# Antibody edits at a helix and loop surface of glucose 1-dehydrogenase 1

This site on bacterial glucose 1-dehydrogenase 1 posed a mixed chemical problem. A helix presented hydrophobic side chains among polar and charged ones, and the adjoining loops exposed backbone groups. An antibody Fv had to cover the nonpolar surface while leaving buried polar atoms with hydrogen-bond partners.

Target sequence: MKRLEGKTAIVTGAAQGLGEAIAIRLAKEGCAGVTLADLQTEKAQAVAQGIEAESPWCKTLVVKCDVTSEADVIEMVQRHLQAFGKLDIMVANAGILIAHDITEFPADQWKRW

Starting Fv: VH: QVQLVQSGAEVKKPGASVKVSCKASGYTITGHPMHWVRQAPGQGLEWIGKIIPLKGDTHFNQKFEDRATLTVDRSTSTVYMELSSLRSEDTAVYYCAKQYGKALDYWGQGTTVTVSS VL: DIQMTQSPSSLSASVGDRVTITCRTSGNDKWGVAWYQQKPGKAPKLLIYNADKLADAVPSRFSGSGSGTDYTLTISSLQPEDFATYYCQHGDGETFTFGGGTKVEIK

In silico complex, binder last:
């Protein structure tokens, strides 16, 4: 059984660099769902396609998200929950997330990356 | 411990509406969609729809889309299902159920709705 | 808009028997179906998710298998408390669908 089998994750800044590498690694470790959030959605889609080819157990979702926009962050989580039914892992790679009622990161006291 | 507690049994006349509540405890409701499923006497499970409490977006079985409404009160962690224009074939036990991944891991105790003249 | 065909609709078995229930979907399911047990007058209880994963506190005599469109629930050695109705279920980002159910009765 893979270490993250069945888990679902959101990775911000997932179109390239560290975020891309993290998304790939989460899928290889067994995640059933990975949301790749980035402003550069074409690059994120290419990452998502590569993940599904290399990790066929993993379904991906690409979301355009400006992490400085509370509305975008809430929509990102809403779409993730619609697609995957739960959120286990949040990787705030793209910087500060500002969102009310995300269980790990309340809007008023977000940790900075 | 996750718990879903539903409101009590209802008896309604044809043409009326019914509103059933489902109070969630033991988890944060904005983290998981909530579903409604019904079961007529001697019949199988029938999916009605779901609500995603974070923004309140809903998705329905097409059969119920015109008559069912799902709402949430996040401050009380309570989801509501309203079914309008009731008919005798709407007589059933109505369940709320919490989504976890692609499955429904916790269920309410059920609410019996009887529609009769 | 996935249709679920569950078979058989009922079966009779004795304690200790191996029981197999099948579920066919009209389209592929990437993660696999879920399985539920329901006893009379009670809410359904999750047994299996993602085709083959046991839910918490479910005895190991229950197992699931299958992929794509064909799925199976197996009870390796039927116990008295296992006489119940079993349902399979598919879900995607928009809709959920249940199979018609399989009633497992004492022979």
């Amino acid at each position: 059984m893979k270490r993250l089998e069945g888990k679902t994750a959101i990775v911000t800044g997932a179109a390239q660099g560290l975020g891309e590498a993290i998304a790939i690694r989460l899928a290889k470790e067994g995640c059933a769902g990975v949301t790749l959030a980035d402003l550069q959605t074409e690059k994120a889609q290419a990452v998502a396609q590569g993940i599904e080819a290399e990790s066929p157990w993993c379904k991906t979702l690409v979301v355009k998200c400006d992490v400085t926009s509370e509305a975008d962050v809430i929509e990102m989580v809403q779409r993730h929950l619609q697609a995957f039914g739960k959120l286990d892992i949040m990787v705030a790679n793209a910087g500060i997330l500002i969102a009310h009622d995300i269980t790990e990161f309340p809007a008023d006291q977000w940790k900075r990356w | 411990q996750v718990q879903l507690v539903q409101s009590g049994a209802e008896v309604k006349k044809p043409g009326a509406s019914v509103k059933v509540s489902c109070k969630a405890s033991g988890y944060t409701i904005t983290g998981h969609p909530m579903h409604w499923v019904r079961q007529a006497p001697g019949q199988g499970l029938e999916w009605i729809g779901k609500i995603i409490p974070l923004k309140g977006d809903t998705h329905f079985n097409q059969k119920f889309e015109d008559r069912a409404t799902l709402t949430v009160d996040r401050s009380t962690s309570t989801v509501y299902m309203e079914l309008s224009s009731l008919r005798s074939e709407d007589t059933a036990v109505y369940y709320c159920a919490k989504q976890y991944g692609k499955a429904l891991d916790y269920w309410g105790q059920g609410t019996t709705v009887t529609v009769s003249s | 808009d996935i249709q679920m065909t569950q078979s058989p609709s009922s079966l009779s078995a004795s304690v200790g028997d191996r029981v197999t229930i099948t579920c066919r979907t009209s389209g592929n399911d990437k993660w696999g179906v879920a399985w539920y047990q329901q006893k009379p007058g009670k809410a359904p209880k999750l047994l299996i998710y993602n085709a083959d994963k046991l839910a918490d506190a479910v005895p190991s005599r229950f197992s699931g298998s299958g992929s794509g469109t064909d799925y199976t629930l197996t009870i390796s050695s039927l116990q008295p408390e296992d006489f119940a109705t079993y349902y399979c279920q598919h879900g995607d980002g928009e809709t959920f669908t249940f199979g018609g159910g399989t009633k497992v009765e004492i022979k």

All structures and binding outcomes described here came from computational prediction, not from measurement. Heavy- and light-chain residues carry the prefixes H: and L:, target residues have no prefix, and numbering is sequential along each chain. Each trial was compared with the parent sequence, the best design up to that point.

## Trial 1. H:I52L and L:K53N

With H:I52L and L:K53N, predicted affinity fell sharply. In the parent sequence, H:I52 in CDR-H2 lay against Q78, L81 and Q82 of the helix, and L:K53 formed a salt bridge with E5. One edit moved a side-chain branch and the other removed a charge, but the variant had no reliable pose to show which mattered.

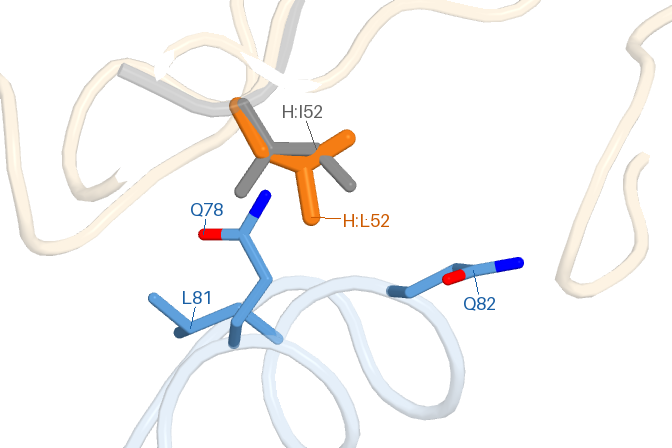
H:I52L beside Q78, L81 and Q82, with the old side chain gray, the new one orange and target residues blue. Here and below, any dashes link polar atoms that lie close in one sampled model; the discussion ignores those that don't recur across predictions.

## Trial 2. H:P33N

H:P33N was expected to reduce affinity greatly. The CDR-H1 proline had rested on G85, just beyond the helix. Asparagine exchanged a rigid ring for a polar, more flexible residue, but the complex was too uncertain for contacts to explain the loss.

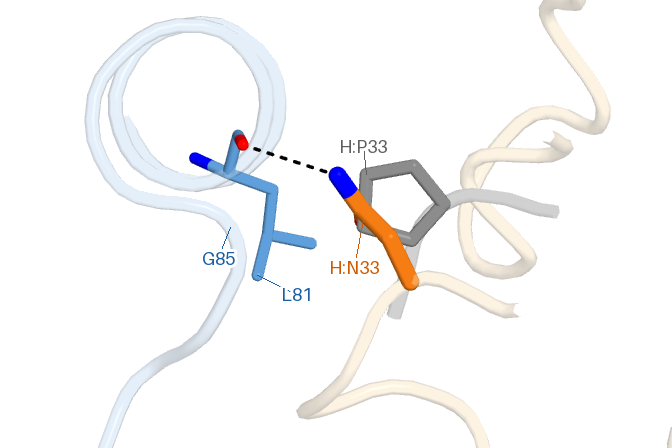
H:P33N near L81 and G85.

## Trial 3. H:T30S and L:D92N

Computed binding went down with H:T30S and L:D92N. Both positions were peripheral: serine grazed L81, as threonine had, and also T103, while L:N92 lost the aspartate's faint contact with Q82. Elsewhere, H:H32 left K86 and L:W31 left K59, suggesting an indirect cost.

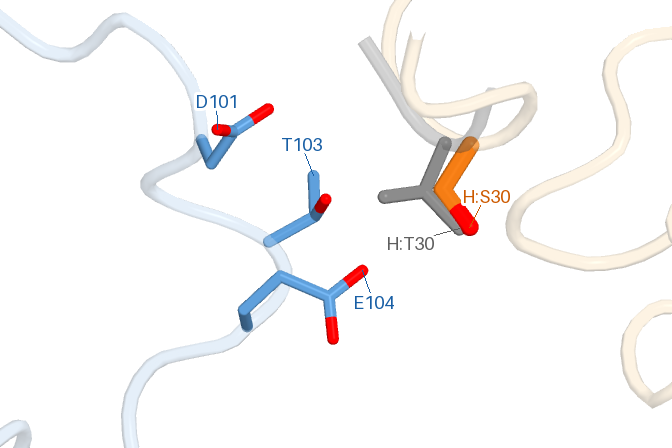
H:T30S near D101, T103 and E104.

## Trial 4. H:I52V and L:G93S

The variant carrying H:I52V and L:G93S was expected to be a much weaker binder. Valine shortened a side chain that covered the helix, and serine replaced a CDR-L3 glycine whose backbone hydrogen-bonded to Q82. No dependable pose emerged, and the effects could not be separated.

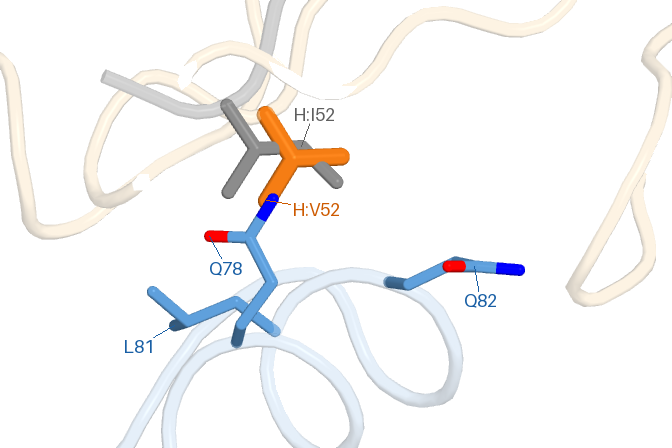
H:I52V beside Q78, L81 and Q82.

## Trial 5. H:K55M and L:E94K

After H:K55M and L:E94K, the modelled interaction got far weaker. H:K55 had lain along I74 and Q78 and formed a salt bridge with E75, which neutral methionine could not do. That was a plausible cost, although the light-chain edit also reversed a charge near Q82 and the variant's placement was unresolved.

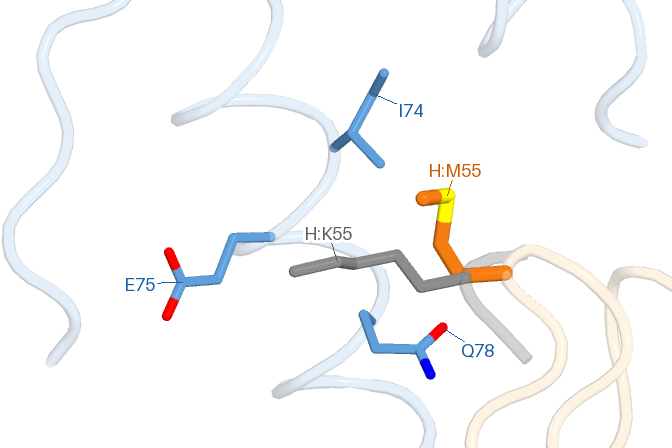
H:K55M beside I74, E75 and Q78.

## Trial 6. H:T30P and H:G101D

H:T30P with H:G101D caused a large fall in predicted affinity. H:T30 had only brushed L81, and H:G101 in CDR-H3 had sat loosely against F84, G85 and K86. Proline may have strained CDR-H1, or aspartate may have been costly to bury; no trustworthy pose was available to test either idea.

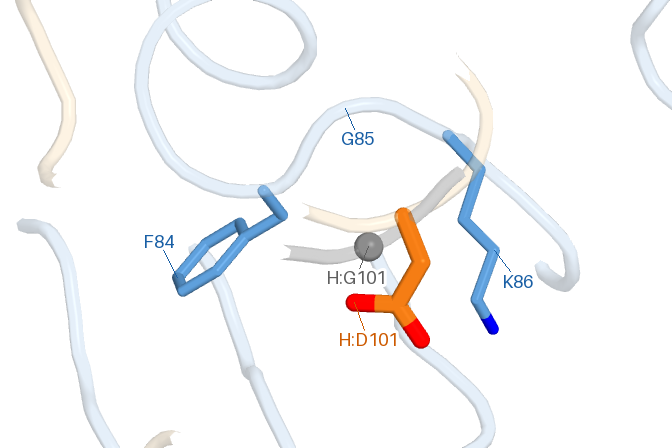
H:G101D near F84, G85 and K86.

## Trial 7. H:G101L

With H:G101L alone, computed binding went down steeply. Leucine added nonpolar bulk where glycine had made only glancing contact with the target loop. This parent sequence may not have accommodated it, but the new contacts could not be established.

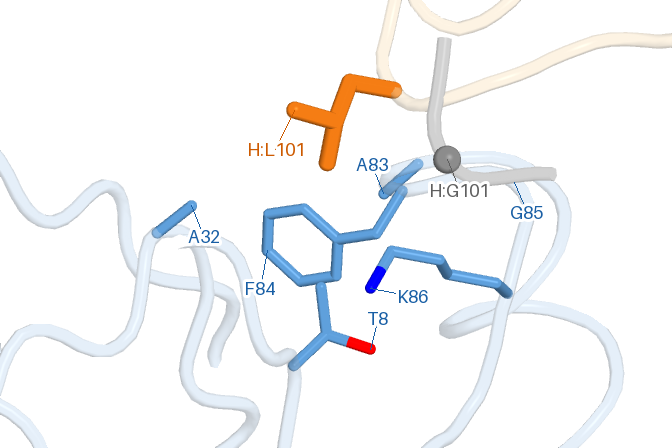
H:G101L near T8, A32, F84, G85 and K86.

## Trial 8. L:K30L and L:G93P

L:K30L and L:G93P left predicted affinity about the same. In CDR-L1, leucine gave up the lysine's salt bridge with E52 and hydrogen bond to the C58 backbone, kept contact with K59 and reached W57. Proline traded the hydrogen bond to Q82 for packing against Q82 and A83.

New nonpolar contact may have offset these losses, along with a lost hydrogen bond from H:K102 to A83 and a closer approach of the like-charged H:D57 and E75. Neither edit was kept.

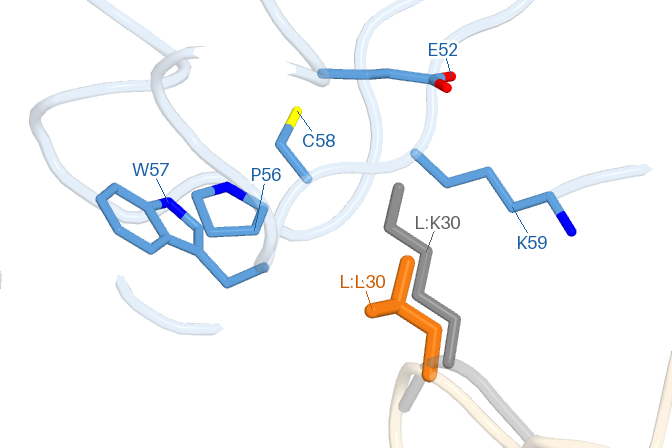
L:K30L among E52, W57, C58 and K59.

## Trial 9. L:W31M and L:G93Y

Together, L:W31M and L:G93Y were expected to reduce affinity severely. The tryptophan had contacted A32, K59 and F84 and hydrogen-bonded to the A32 backbone. Methionine lacked its broad ring and side-chain donor, while tyrosine added bulk near Q82. Either could have contributed, and the modelled complex was unreliable.

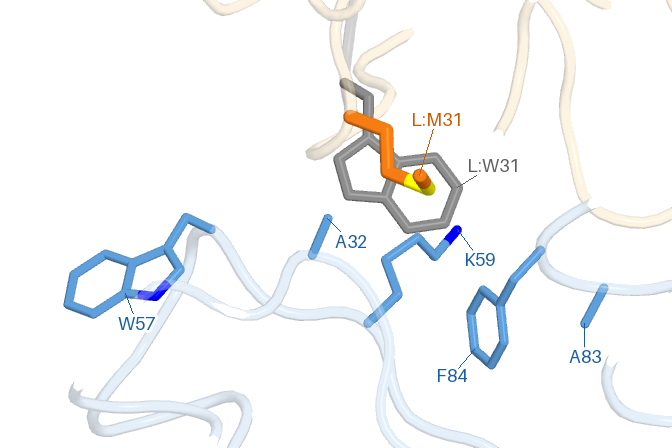
L:W31M near A32, K59 and F84.

## Trial 10. H:L54W and L:G93T

The modelled interaction got much weaker with H:L54W and L:G93T. H:L54 had fitted against I74, V77 and Q78, where tryptophan was perhaps too large. Threonine also restricted the CDR-L3 backbone, however, and no credible pose distinguished these explanations.

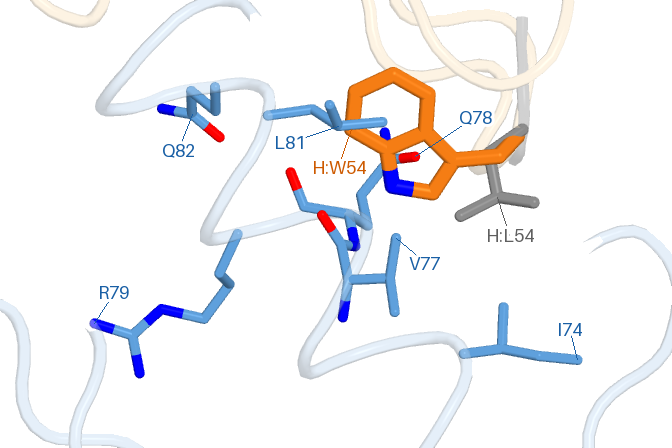
H:L54W near I74, V77, Q78 and L81, with the variant laid onto the parent sequence's pose.

## Trial 11. H:P33N and H:G101L

When H:P33N and H:G101L were combined, predicted affinity rose. H:N33 kept the proline's contact with G85 and hydrogen-bonded to the L81 backbone. Its own backbone bonded to that of G85, and, unlike proline, it had an amide hydrogen to offer. H:L101 packed against A32 and K86, and H:G31 gained a backbone hydrogen bond with L87, although some contacts with Q78 were lost.

Each edit alone had greatly lowered computed binding, so the benefit belonged to the pair. They may have settled the target loop between CDR-H1 and CDR-H3, but the contacts did not explain why each needed the other. Both entered the parent sequence.

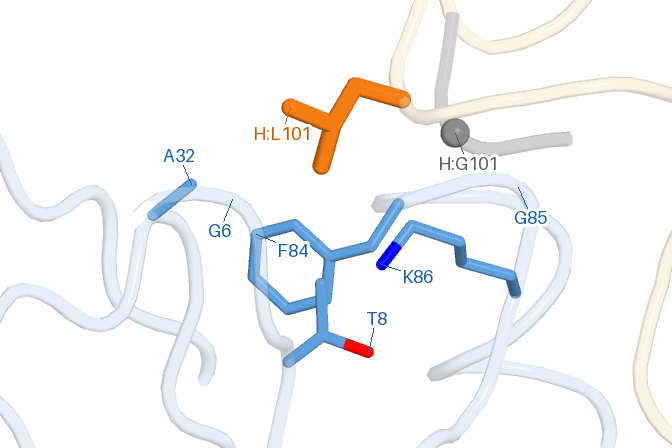
H:G101L near G6, A32, G85 and K86.

## Trial 12. H:G31F

H:G31F was expected to enhance affinity greatly. Phenylalanine preserved the backbone bond with L87 and added packing against V77, L87, I102 and W110, while H:L54 gained contact with Q78 and L81. Covering this hydrophobic patch probably outweighed the lost hydrogen bonds from H:K102 to A83 and from L:G93 to Q82. The edit was carried forward.

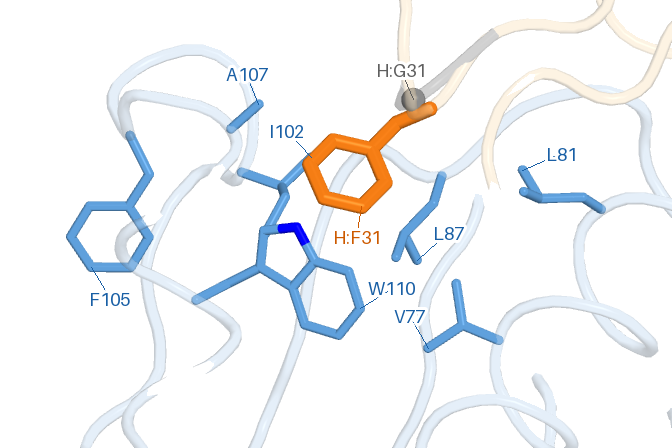
H:G31F among V77, L87, I102 and W110.

## Trial 13. H:T28W and H:I52A

Computed binding dropped a long way with H:T28W and H:I52A. Tryptophan replaced a threonine that scarcely reached T103, and alanine removed most of the side chain covering L81 and Q82. No firm pose was obtained. Every replacement of H:I52 so far had accompanied a large predicted loss, though always alongside another edit.

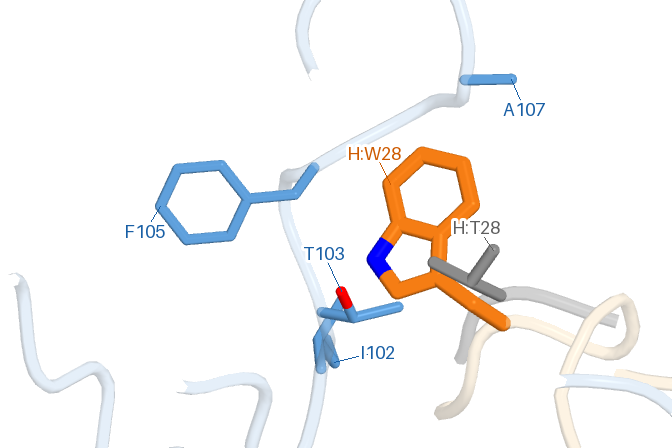
H:T28W near I102, T103, F105 and A107.

## Trial 14. H:L54S and H:Y100L

H:L54S and H:Y100L gave a design expected to be a far weaker binder. Serine hydrogen-bonded to Q78 but abandoned the leucine's packing on V77, Q78, L81 and W110. In CDR-H3, H:L100 kept the tyrosine's contact with K86 but not G6, and H:L101 came away from K86. The new hydrogen bond apparently could not repay the packing lost at both sites.

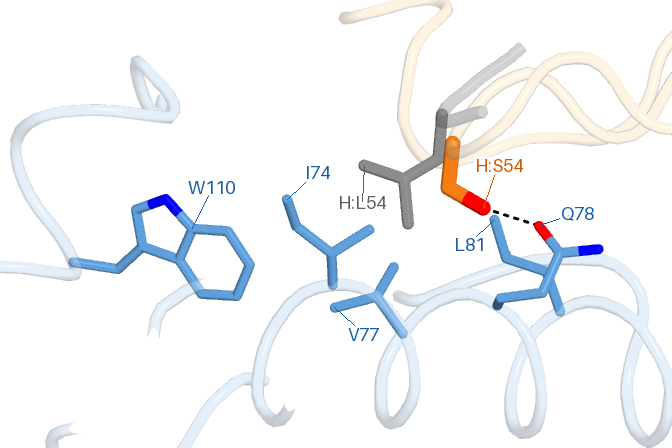
H:L54S near V77, Q78, L81 and W110.

## Trial 15. H:Y100H and L:T95P

With H:Y100H and L:T95P, the modelled interaction got stronger. Histidine retained the tyrosine's packing on G6 and K86 and added a hydrogen bond to K86. H:L101 and L:Y49 reached G6, and H:K102 regained the A83 backbone, while L:K53 lost its salt bridge with E5.

The compact polar ring offered the more direct explanation, since neither L:T95 nor L:P95 held a steady target contact, but proline could have helped by shaping CDR-L3. Both edits were retained.

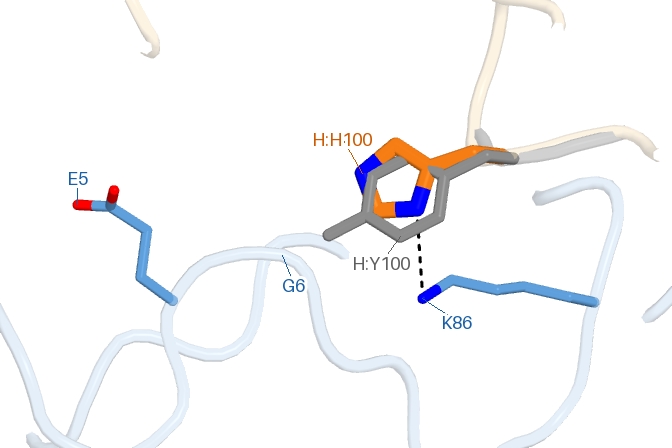
H:Y100H beside E5, G6 and K86.

## Trial 16. H:F31S and H:K55H

Predicted affinity fell with H:F31S and H:K55H. Serine kept the backbone bond with L87 but lost the ring's packing on V77, L87 and I102. Histidine stayed against I74 and Q78 without the salt bridge to E75. A new hydrogen bond from H:K50 to Q82 seemingly did not compensate, and the parent sequence was unchanged.

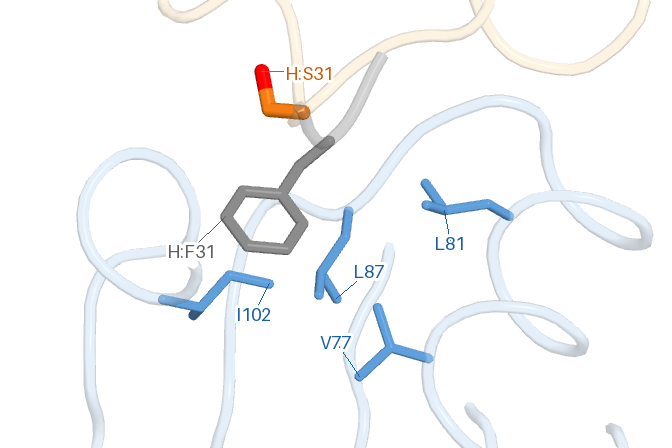
H:F31S near V77, L81, L87 and I102.

## Final design and preferences of the site

The best design came from trial 15 and carried H:G31F, H:P33N, H:Y100H, H:G101L and L:T95P. It had a confidently modelled interface and was expected to be a much stronger binder than the starting Fv.

Final Fv: VH: QVQLVQSGAEVKKPGASVKVSCKASGYTITFHNMHWVRQAPGQGLEWIGKIIPLKGDTHFNQKFEDRATLTVDRSTSTVYMELSSLRSEDTAVYYCAKQHLKALDYWGQGTTVTVSS VL: DIQMTQSPSSLSASVGDRVTITCRTSGNDKWGVAWYQQKPGKAPKLLIYNADKLADAVPSRFSGSGSGTDYTLTISSLQPEDFATYYCQHGDGEPFTFGGGTKVEIK

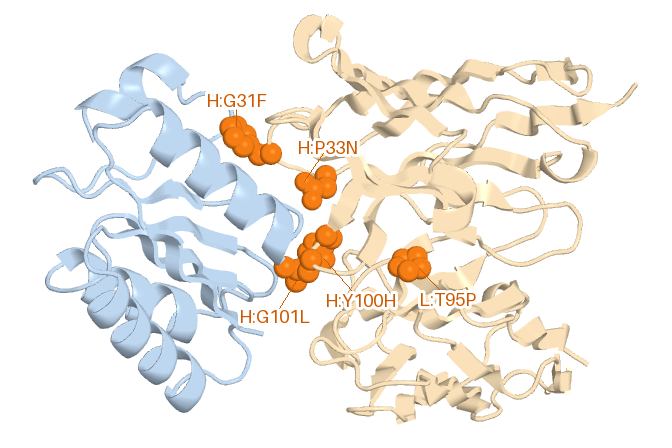
The final complex, with the target pale blue, the binder pale orange and side chains differing from the start as orange spheres.

The predictions favored an aromatic side chain at H:31 over V77, L87 and I102, the clearest gain from a single edit. They favored H:N33 bonding to the backbone of L81 and G85 together with H:L101 against G6, A32 and K86, but neither edit alone. With less certainty, because these positions changed only in paired edits, they favored medium-sized aliphatic residues at H:I52 and H:L54 on the helix, a positive charge at H:K55 facing E75, a hydrogen-bonding ring at H:100 beside K86, and the broad ring of L:W31 on K59 and F84.

The predictions argued against designs that replaced H:I52, made H:L54 much larger or small and polar, removed the charge of H:K55, or exchanged hydrophobic coverage for an isolated hydrogen bond.